Fitting a minibinder to a bacterial DUF4365 protein

How does a small helical protein hold on to a surface that mixes aromatic rings, flexible methionines and charged side chains? It must cover the oily parts without leaving polar groups buried and unpartnered. That is the problem at this site, a helical face bordered by loops on a bacterial DUF4365 domain-containing protein. None of these binders has been made or assayed; all structures and binding effects are computed.

The target: MPKMKWSELSPMQIGRYAEYYAKMEFTSYGYDVYTSEVDDHGVDFVARDVKTDIFYEIQVKSLRKGNYAFIPKKLMDCNDSKRLVCFLKFVDGRLPDVYVIPATAWQNLNEALLYRKYDKPGQSNKPEWGISCANKNLPLLEKYRAEKYLEQ

The 91-residue starting binder: MSRLFRELDRLIDDPDGEVVLEAFVVFAIKMPEKRYTPEFRKEAIAFLRKLPSRGRPRVARFLEEILARAENLSPEHRAKAEDLIRAIRSS

The predicted pose of the binder on its target:
Amino acid sequence: MPKMKWSELSPMQIGRYAEYYAKMEFTSYGYDVYTSEVDDHGVDFVARDVKTDIFYEIQVKSLRKGNYAFIPKKLMDCNDSKRLVCFLKFVDGRLPDVYVIPATAWQNLNEALLYRKYDKPGQSNKPEWGISCANKNLPLLEKYRAEKYLEQ
Amino acid sequence: MSRLFRELDRLIDDPDGEVVLEAFVVFAIKMPEKRYTPEFRKEAIAFLRKLPSRGRPRVARFLEEILARAENLSPEHRAKAEDLIRAIRSS
């Protein structure tokens, strides 16, 4: 995949890239990483903070088109302090931007961290937690950059 | 960290080995300076030098494309990419 043309990867390839990257990122910050074979909970892997012995469930999300990614509401409880979203934003010609966002961040909605209910007549979409990463919203995500969040 | 490199050694023979390798290169470049210890650098270079005959040139080419084209490459990231190229070419 030369020339950082992320748009040329298959959906499966970008997903695998994102999962491998996220696992390496957590490992480098002092987590033991465990791969789960159970996929009915939206969890891609588990990370144990070796200093505290706390286990976190990590969901990996990647985005390469548009400025909006989401997690179905049924797959993530915003009250779960042990659930983290590792979000990777891919733009051709750029190294990916990587964020770690706790599920509890959605307790305080803003222009970047959204809840979409889809309960109006004619709507068939299910409720979802959203990440809006348009350029104007990036300052709201800055504290969740992986290198900032995982250092804490 | 030795666990990371044992897993990487296993994955490069996988059908997804090229994706894993490219993810590793970007990860190493973006790693914060305080975590990019001399020990980590030594292990990363050792891993890259062990790649099959076609793998090492692929990594060098990918690093060169990052240096030439990445729009968000910091001076720190650039220095690491240059260091890694030198290390895998001097083996």

Each variant is compared with the reference, the best design up to that point.

1. Is predicted binding better after R35N and I66L? No, it's worse. The binder's loop residue Arg35 hydrogen-bonds to the backbone of target Ser28 and rests against Tyr29, which the shorter Asn only brushes. Leu66, in helix 4, keeps target Leu95 and adds Met4. The lost hydrogen bond is a plausible cause, though the edits are not separated.

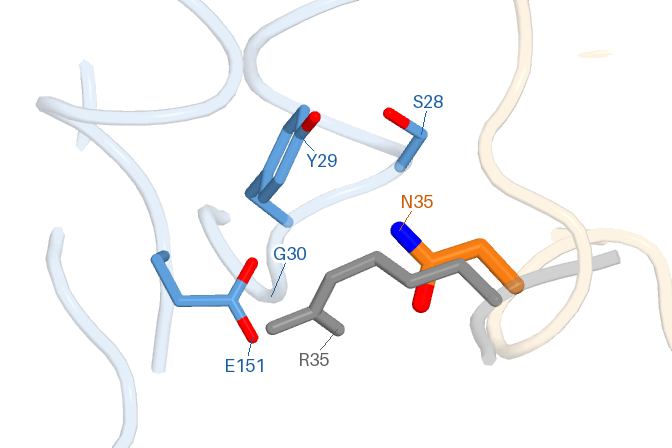
R35N near target Ser28 and Tyr29, with the old side chain gray, the new one orange and target residues blue. Each close-up shows one of several predicted models, with close polar atoms joined by dashes; the text goes by what most predictions agree on, which may be fewer bonds.

2. Would L8H hurt how the binder sticks to the target? Yes, it's predicted to hurt. Leu8, in binder helix 1, grazes target Met24, and His grazes both Met24 and Tyr20. These faint contacts explain little; perhaps a polar ring suits this oily spot poorly.

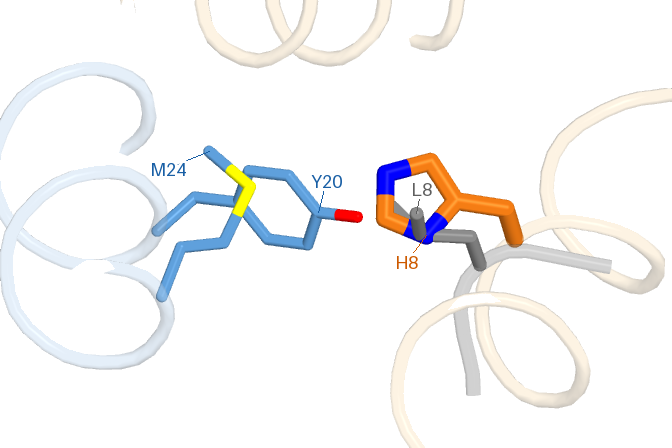
L8H beside target Tyr20 and Met24.

3. Is the V19N variant a weaker or stronger partner? Weaker, the prediction says. Val19, in binder helix 2, lies against target Arg16 and Tyr17, and Asn trades both for Tyr20. An amide is costly to strip of water, so this position probably prefers hydrocarbon.

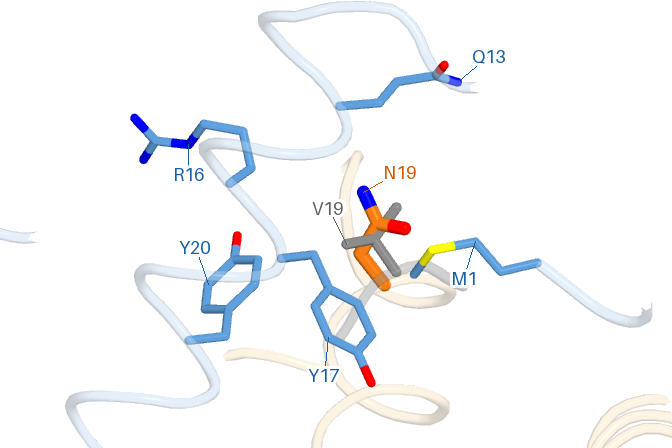
V19N among target Arg16, Tyr17 and Tyr20.

4. Do L11I and V26F improve predicted binding? No, it's far worse. Binder position 11, in helix 1, touches target Tyr20 either way. Val26, in helix 2, nestles among target Tyr17, Tyr21, Leu95 and Pro96. Phe gives up Pro96 and reaches Met4 and Trp6, while binder Ile66 loses Leu95. The ring may be too bulky.

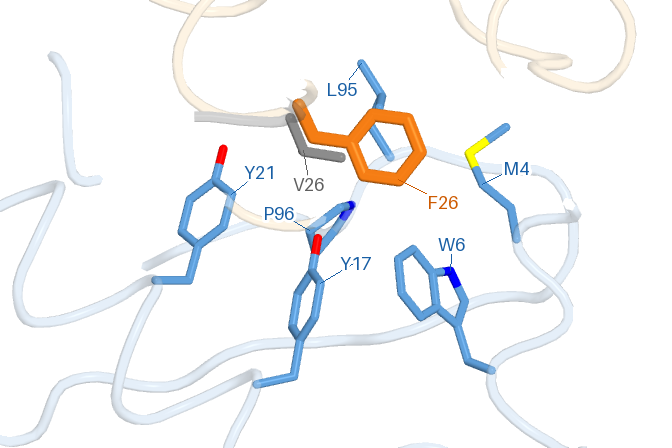
V26F with target Met4, Trp6, Tyr17, Tyr21, Leu95 and Pro96.

5. Would P32V with R35L do harm? Yes, a great deal is predicted. Binder Pro32 lightly touches target Tyr29 and Glu147, and Arg35 bonds to the Ser28 backbone. Neither replacement keeps a steady contact. Leucine's side chain cannot hydrogen-bond, and removing proline may loosen the loop.

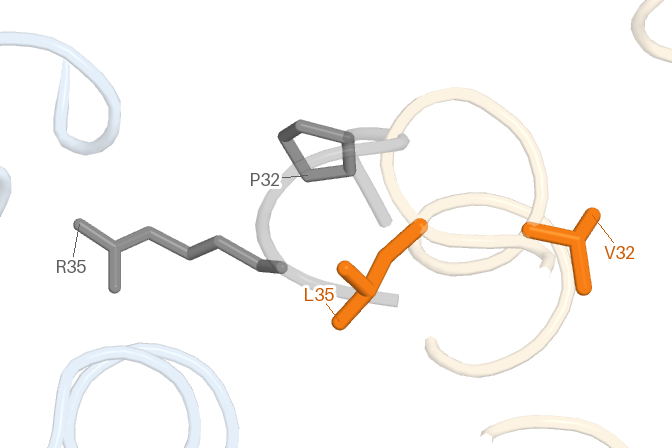
R35L and P32V, with the old binder laid onto the new pose and no target residue near enough to draw.

6. Do K30W and P32V make a weaker or stronger partner? Much weaker, by prediction. Lys30, in binder helix 2, leans on target Leu95 and hydrogen-bonds to the Pro96 backbone, while Pro32 sits in the following loop. The variant cannot be placed reliably on the target, so its new contacts, and the cause, remain uncertain.

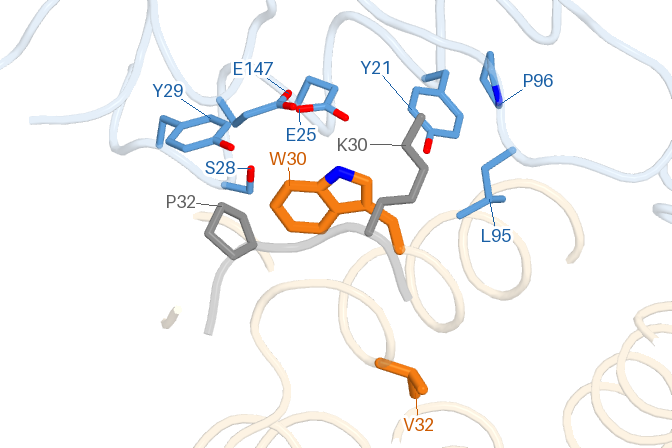
K30W and P32V near target Tyr21, Tyr29, Leu95, Pro96 and Glu147.

7. Is binding expected to be better after V26R? No, far worse. Arg hydrogen-bonds to target Tyr17 and extends to Met4 and Trp6, but abandons Tyr21 and Pro96. Binder Ile66 and Asn72 also stop resting on target Leu95. As with Phe, a large side chain seems not to fit the hollow that valine fills.

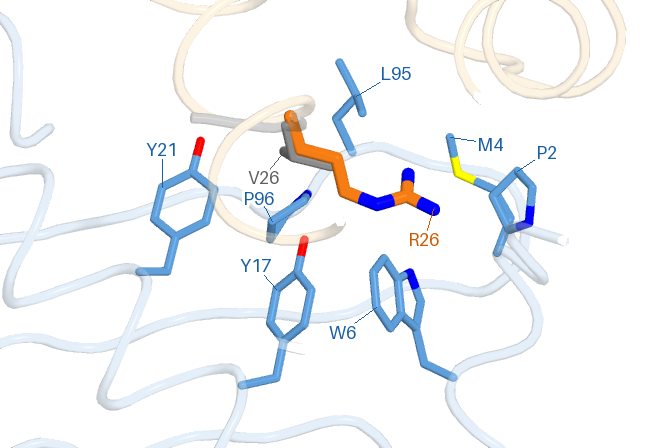
V26R among target Trp6, Tyr17, Tyr21, Leu95 and Pro96.

8. Would E18D and E22H hurt? No, they should help, according to the prediction. Both lie in binder helix 2. Glu22 touches target Met1 and bonds to its backbone; His stays against Met1, adds Trp6 and Tyr17, and hydrogen-bonds to Tyr17. Asp18 skims Met1, where Glu had no steady contact. A ring among aromatics is an appealing explanation, but the credit is shared. Both edits enter the reference.

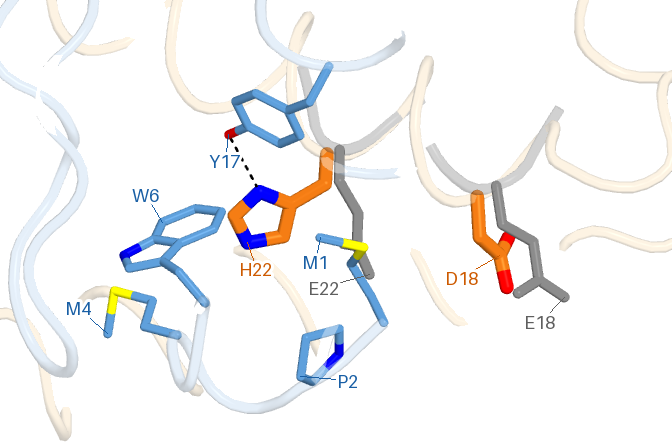
E22H and E18D beside target Met1, Trp6 and Tyr17.

9. Is the variant with L11I and H22T weaker or stronger? Weaker, in the model. Binder Ile11 keeps target Tyr20. Thr22 retains target Trp6 and Tyr17 but loses Met1 and the hydrogen bond. Threonine may fill the space less well, although L11I could also contribute.

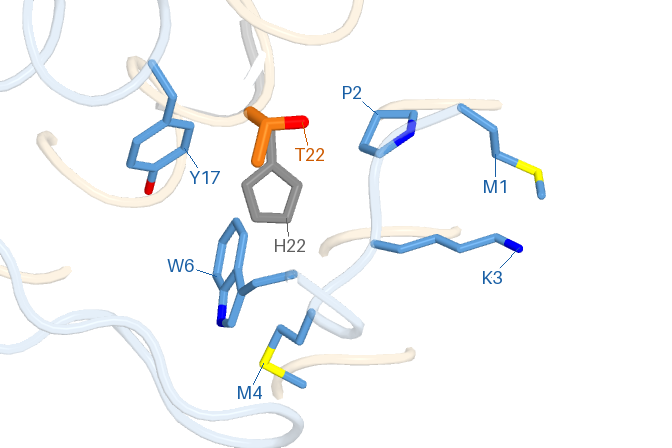
H22T near target Met1, Trp6 and Tyr17.

10. Is predicted binding better with A23L and N72V? No, it's much worse. Ala23, in binder helix 2, sits against target Tyr17. Loop residue Asn72 touches target Arg94 and Leu95 and bonds to the Leu95 backbone. No dependable arrangement of the complex emerges, so crowding by Leu and a lost hydrogen bond are only conjectures.

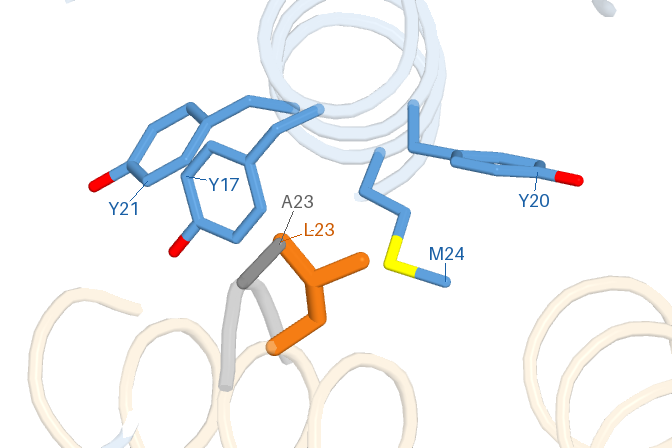
A23L with target Tyr17, Tyr20, Tyr21 and Met24.

11. Would R58K hurt? No, the model suggests no real effect. Arg58, in binder helix 4, only grazes target Met1, and Lys has no lasting contact. The charge is preserved at what looks like a peripheral position. The reference stays.

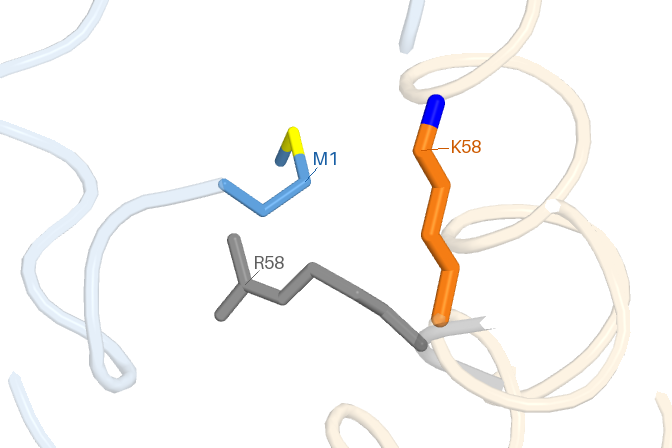
R58K near target Met1.

12. Do V26F and R69D give a weaker or stronger partner? Far weaker, as computed. Binder Phe26 again reaches target Met4 and Trp6, this time losing Tyr21 and Pro96. Asp69, in helix 4, removes a positive charge beside target Lys3 but hardly touches that residue. Any electrostatic relief is apparently outweighed, and bulk at 26 is again the suspect.

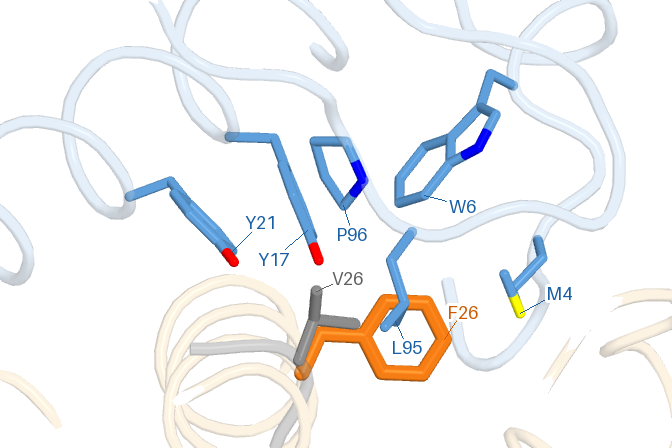
V26F among target Met4, Trp6, Tyr21, Leu95 and Pro96.

13. Is binding better after D16I and H22L? Not better; it's predicted to be about the same. The binder's loop residue Asp16 forms a salt bridge with target Arg16, which Ile cannot. Leu22 keeps target Trp6 and Tyr17 without Met1 or the hydrogen bond. Unless the edits offset each other, neither polar link seems essential. The reference is unchanged.

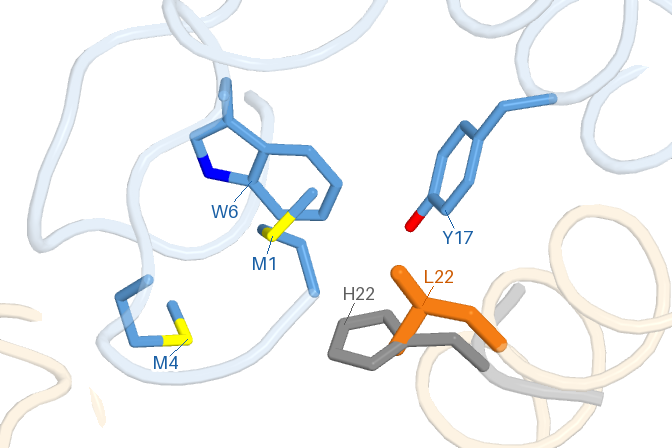
H22L beside target Met1, Trp6 and Tyr17.

14. Would D16N with F27Y hurt? Yes, that is the prediction. Binder Asn16 touches target Arg16 without a salt bridge. Tyr27, in helix 2, keeps Phe's contacts with target Tyr21, Met24, Glu25 and Ser28, and adds a hydrogen bond to the Met24 backbone. Since the previous variant tolerates losing the bridge, burying a hydroxyl may be the cost here.

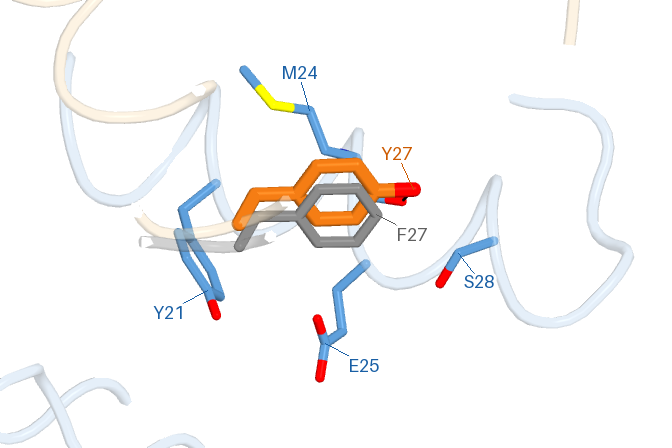
F27Y against target Tyr21, Met24, Glu25 and Ser28.

15. Is the variant with V19L and H77Q weaker or stronger? Stronger, the model indicates. Binder Val19 touches target Met1 and Tyr17, and the longer Leu adds Gln13 and Tyr20. Gln77, in helix 5, brushes target Leu95, where His had no steady contact. Fuller nonpolar coverage at 19 is a likely reason, though not isolated. Both edits join the reference.

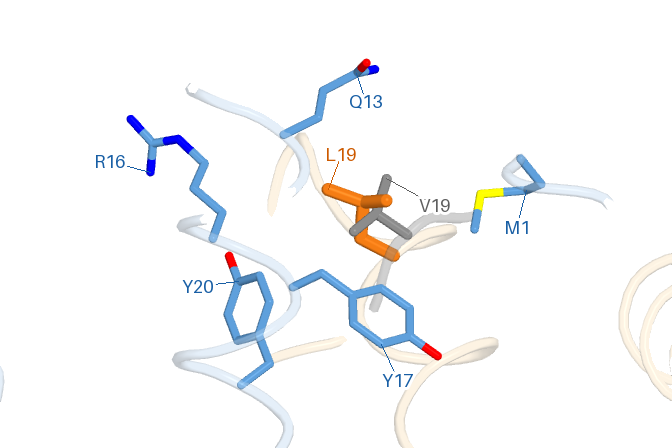
V19L among target Met1, Gln13, Tyr17 and Tyr20.

16. Is predicted binding better after V25A? Better, yes. Neither side chain at this helix 2 position holds any contact with the target. Elsewhere, binder Arg3, Leu4 and Asp14 gain target Gly30, Ser28 and Tyr20, respectively. The effect looks indirect: alanine favors helices and may let the binder settle differently. The reference takes up this edit.

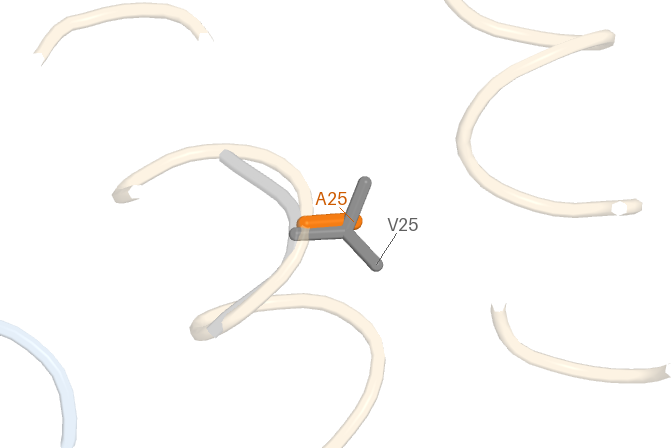
V25A, with no target residue near enough to draw.

17. Would L11E and L67M hurt? Yes, severely, by prediction. Binder Glu11 stays against target Tyr20 and hydrogen-bonds to it, while position 67, in helix 4, is out of contact either way. Binder Arg3 loses target Thr27, Gly30 and Val50. A partly buried charge may unsettle helix 1, though Met67 could act from within the binder.

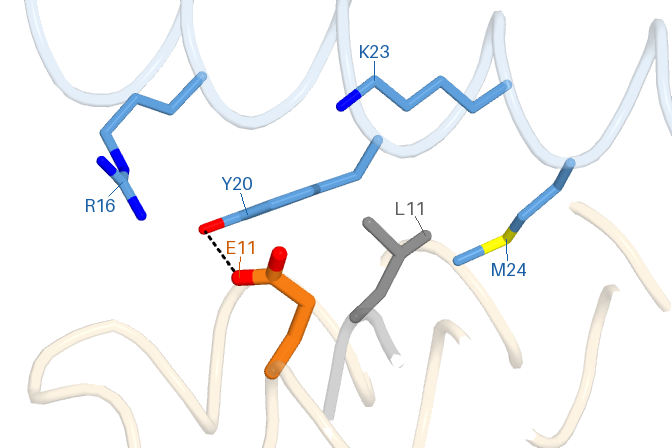
L11E near target Arg16, Tyr20, Lys23 and Met24.

The best design is variant 16, carrying E18D, V19L, E22H, V25A and H77Q. It is predicted to bind far better than the start, with a confidently modelled interface.

Its sequence: MSRLFRELDRLIDDPDGDLVLHAFAVFAIKMPEKRYTPEFRKEAIAFLRKLPSRGRPRVARFLEEILARAENLSPEQRAKAEDLIRAIRSS

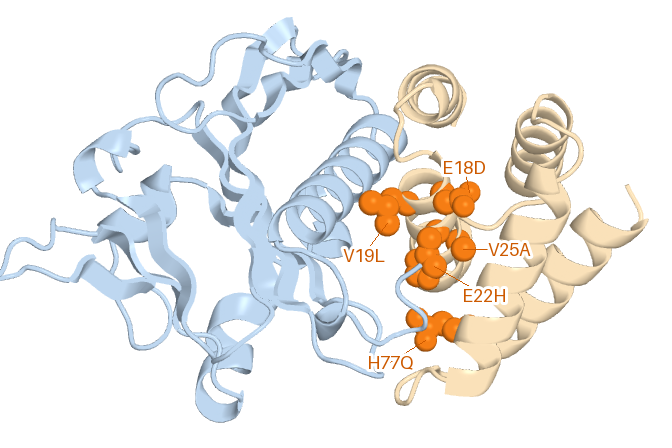
The final complex, with the target pale blue, the binder pale orange and side chains that differ from the start as orange spheres.

So what does this target want? The predictions favor nonpolar coverage of its Tyr17, Tyr20, Tyr21 and Met24, chiefly from binder helix 2. That means Leu at 19, a compact Val at 26 against target Tyr21 and Pro96, and probably a small Ala at 23 and Phe at 27. Position 22 suits His, or apparently Leu, beside target Trp6 and Tyr17. Helix 1 contributes leucines at 8 and 11, and Ala at 25 helps without touching the target.

Around the rim, the favored design keeps Pro32 and the polar Lys30, Arg35 and Asn72, which hydrogen-bond to the target backbone at Pro96, Ser28 and Leu95. None of these four is varied alone, so their individual worth is less certain. The predictions argue against bulk at 26, against the polar replacements tried at 8, 11 and 19, and against adding a hydrogen bond at the expense of a snug nonpolar fit.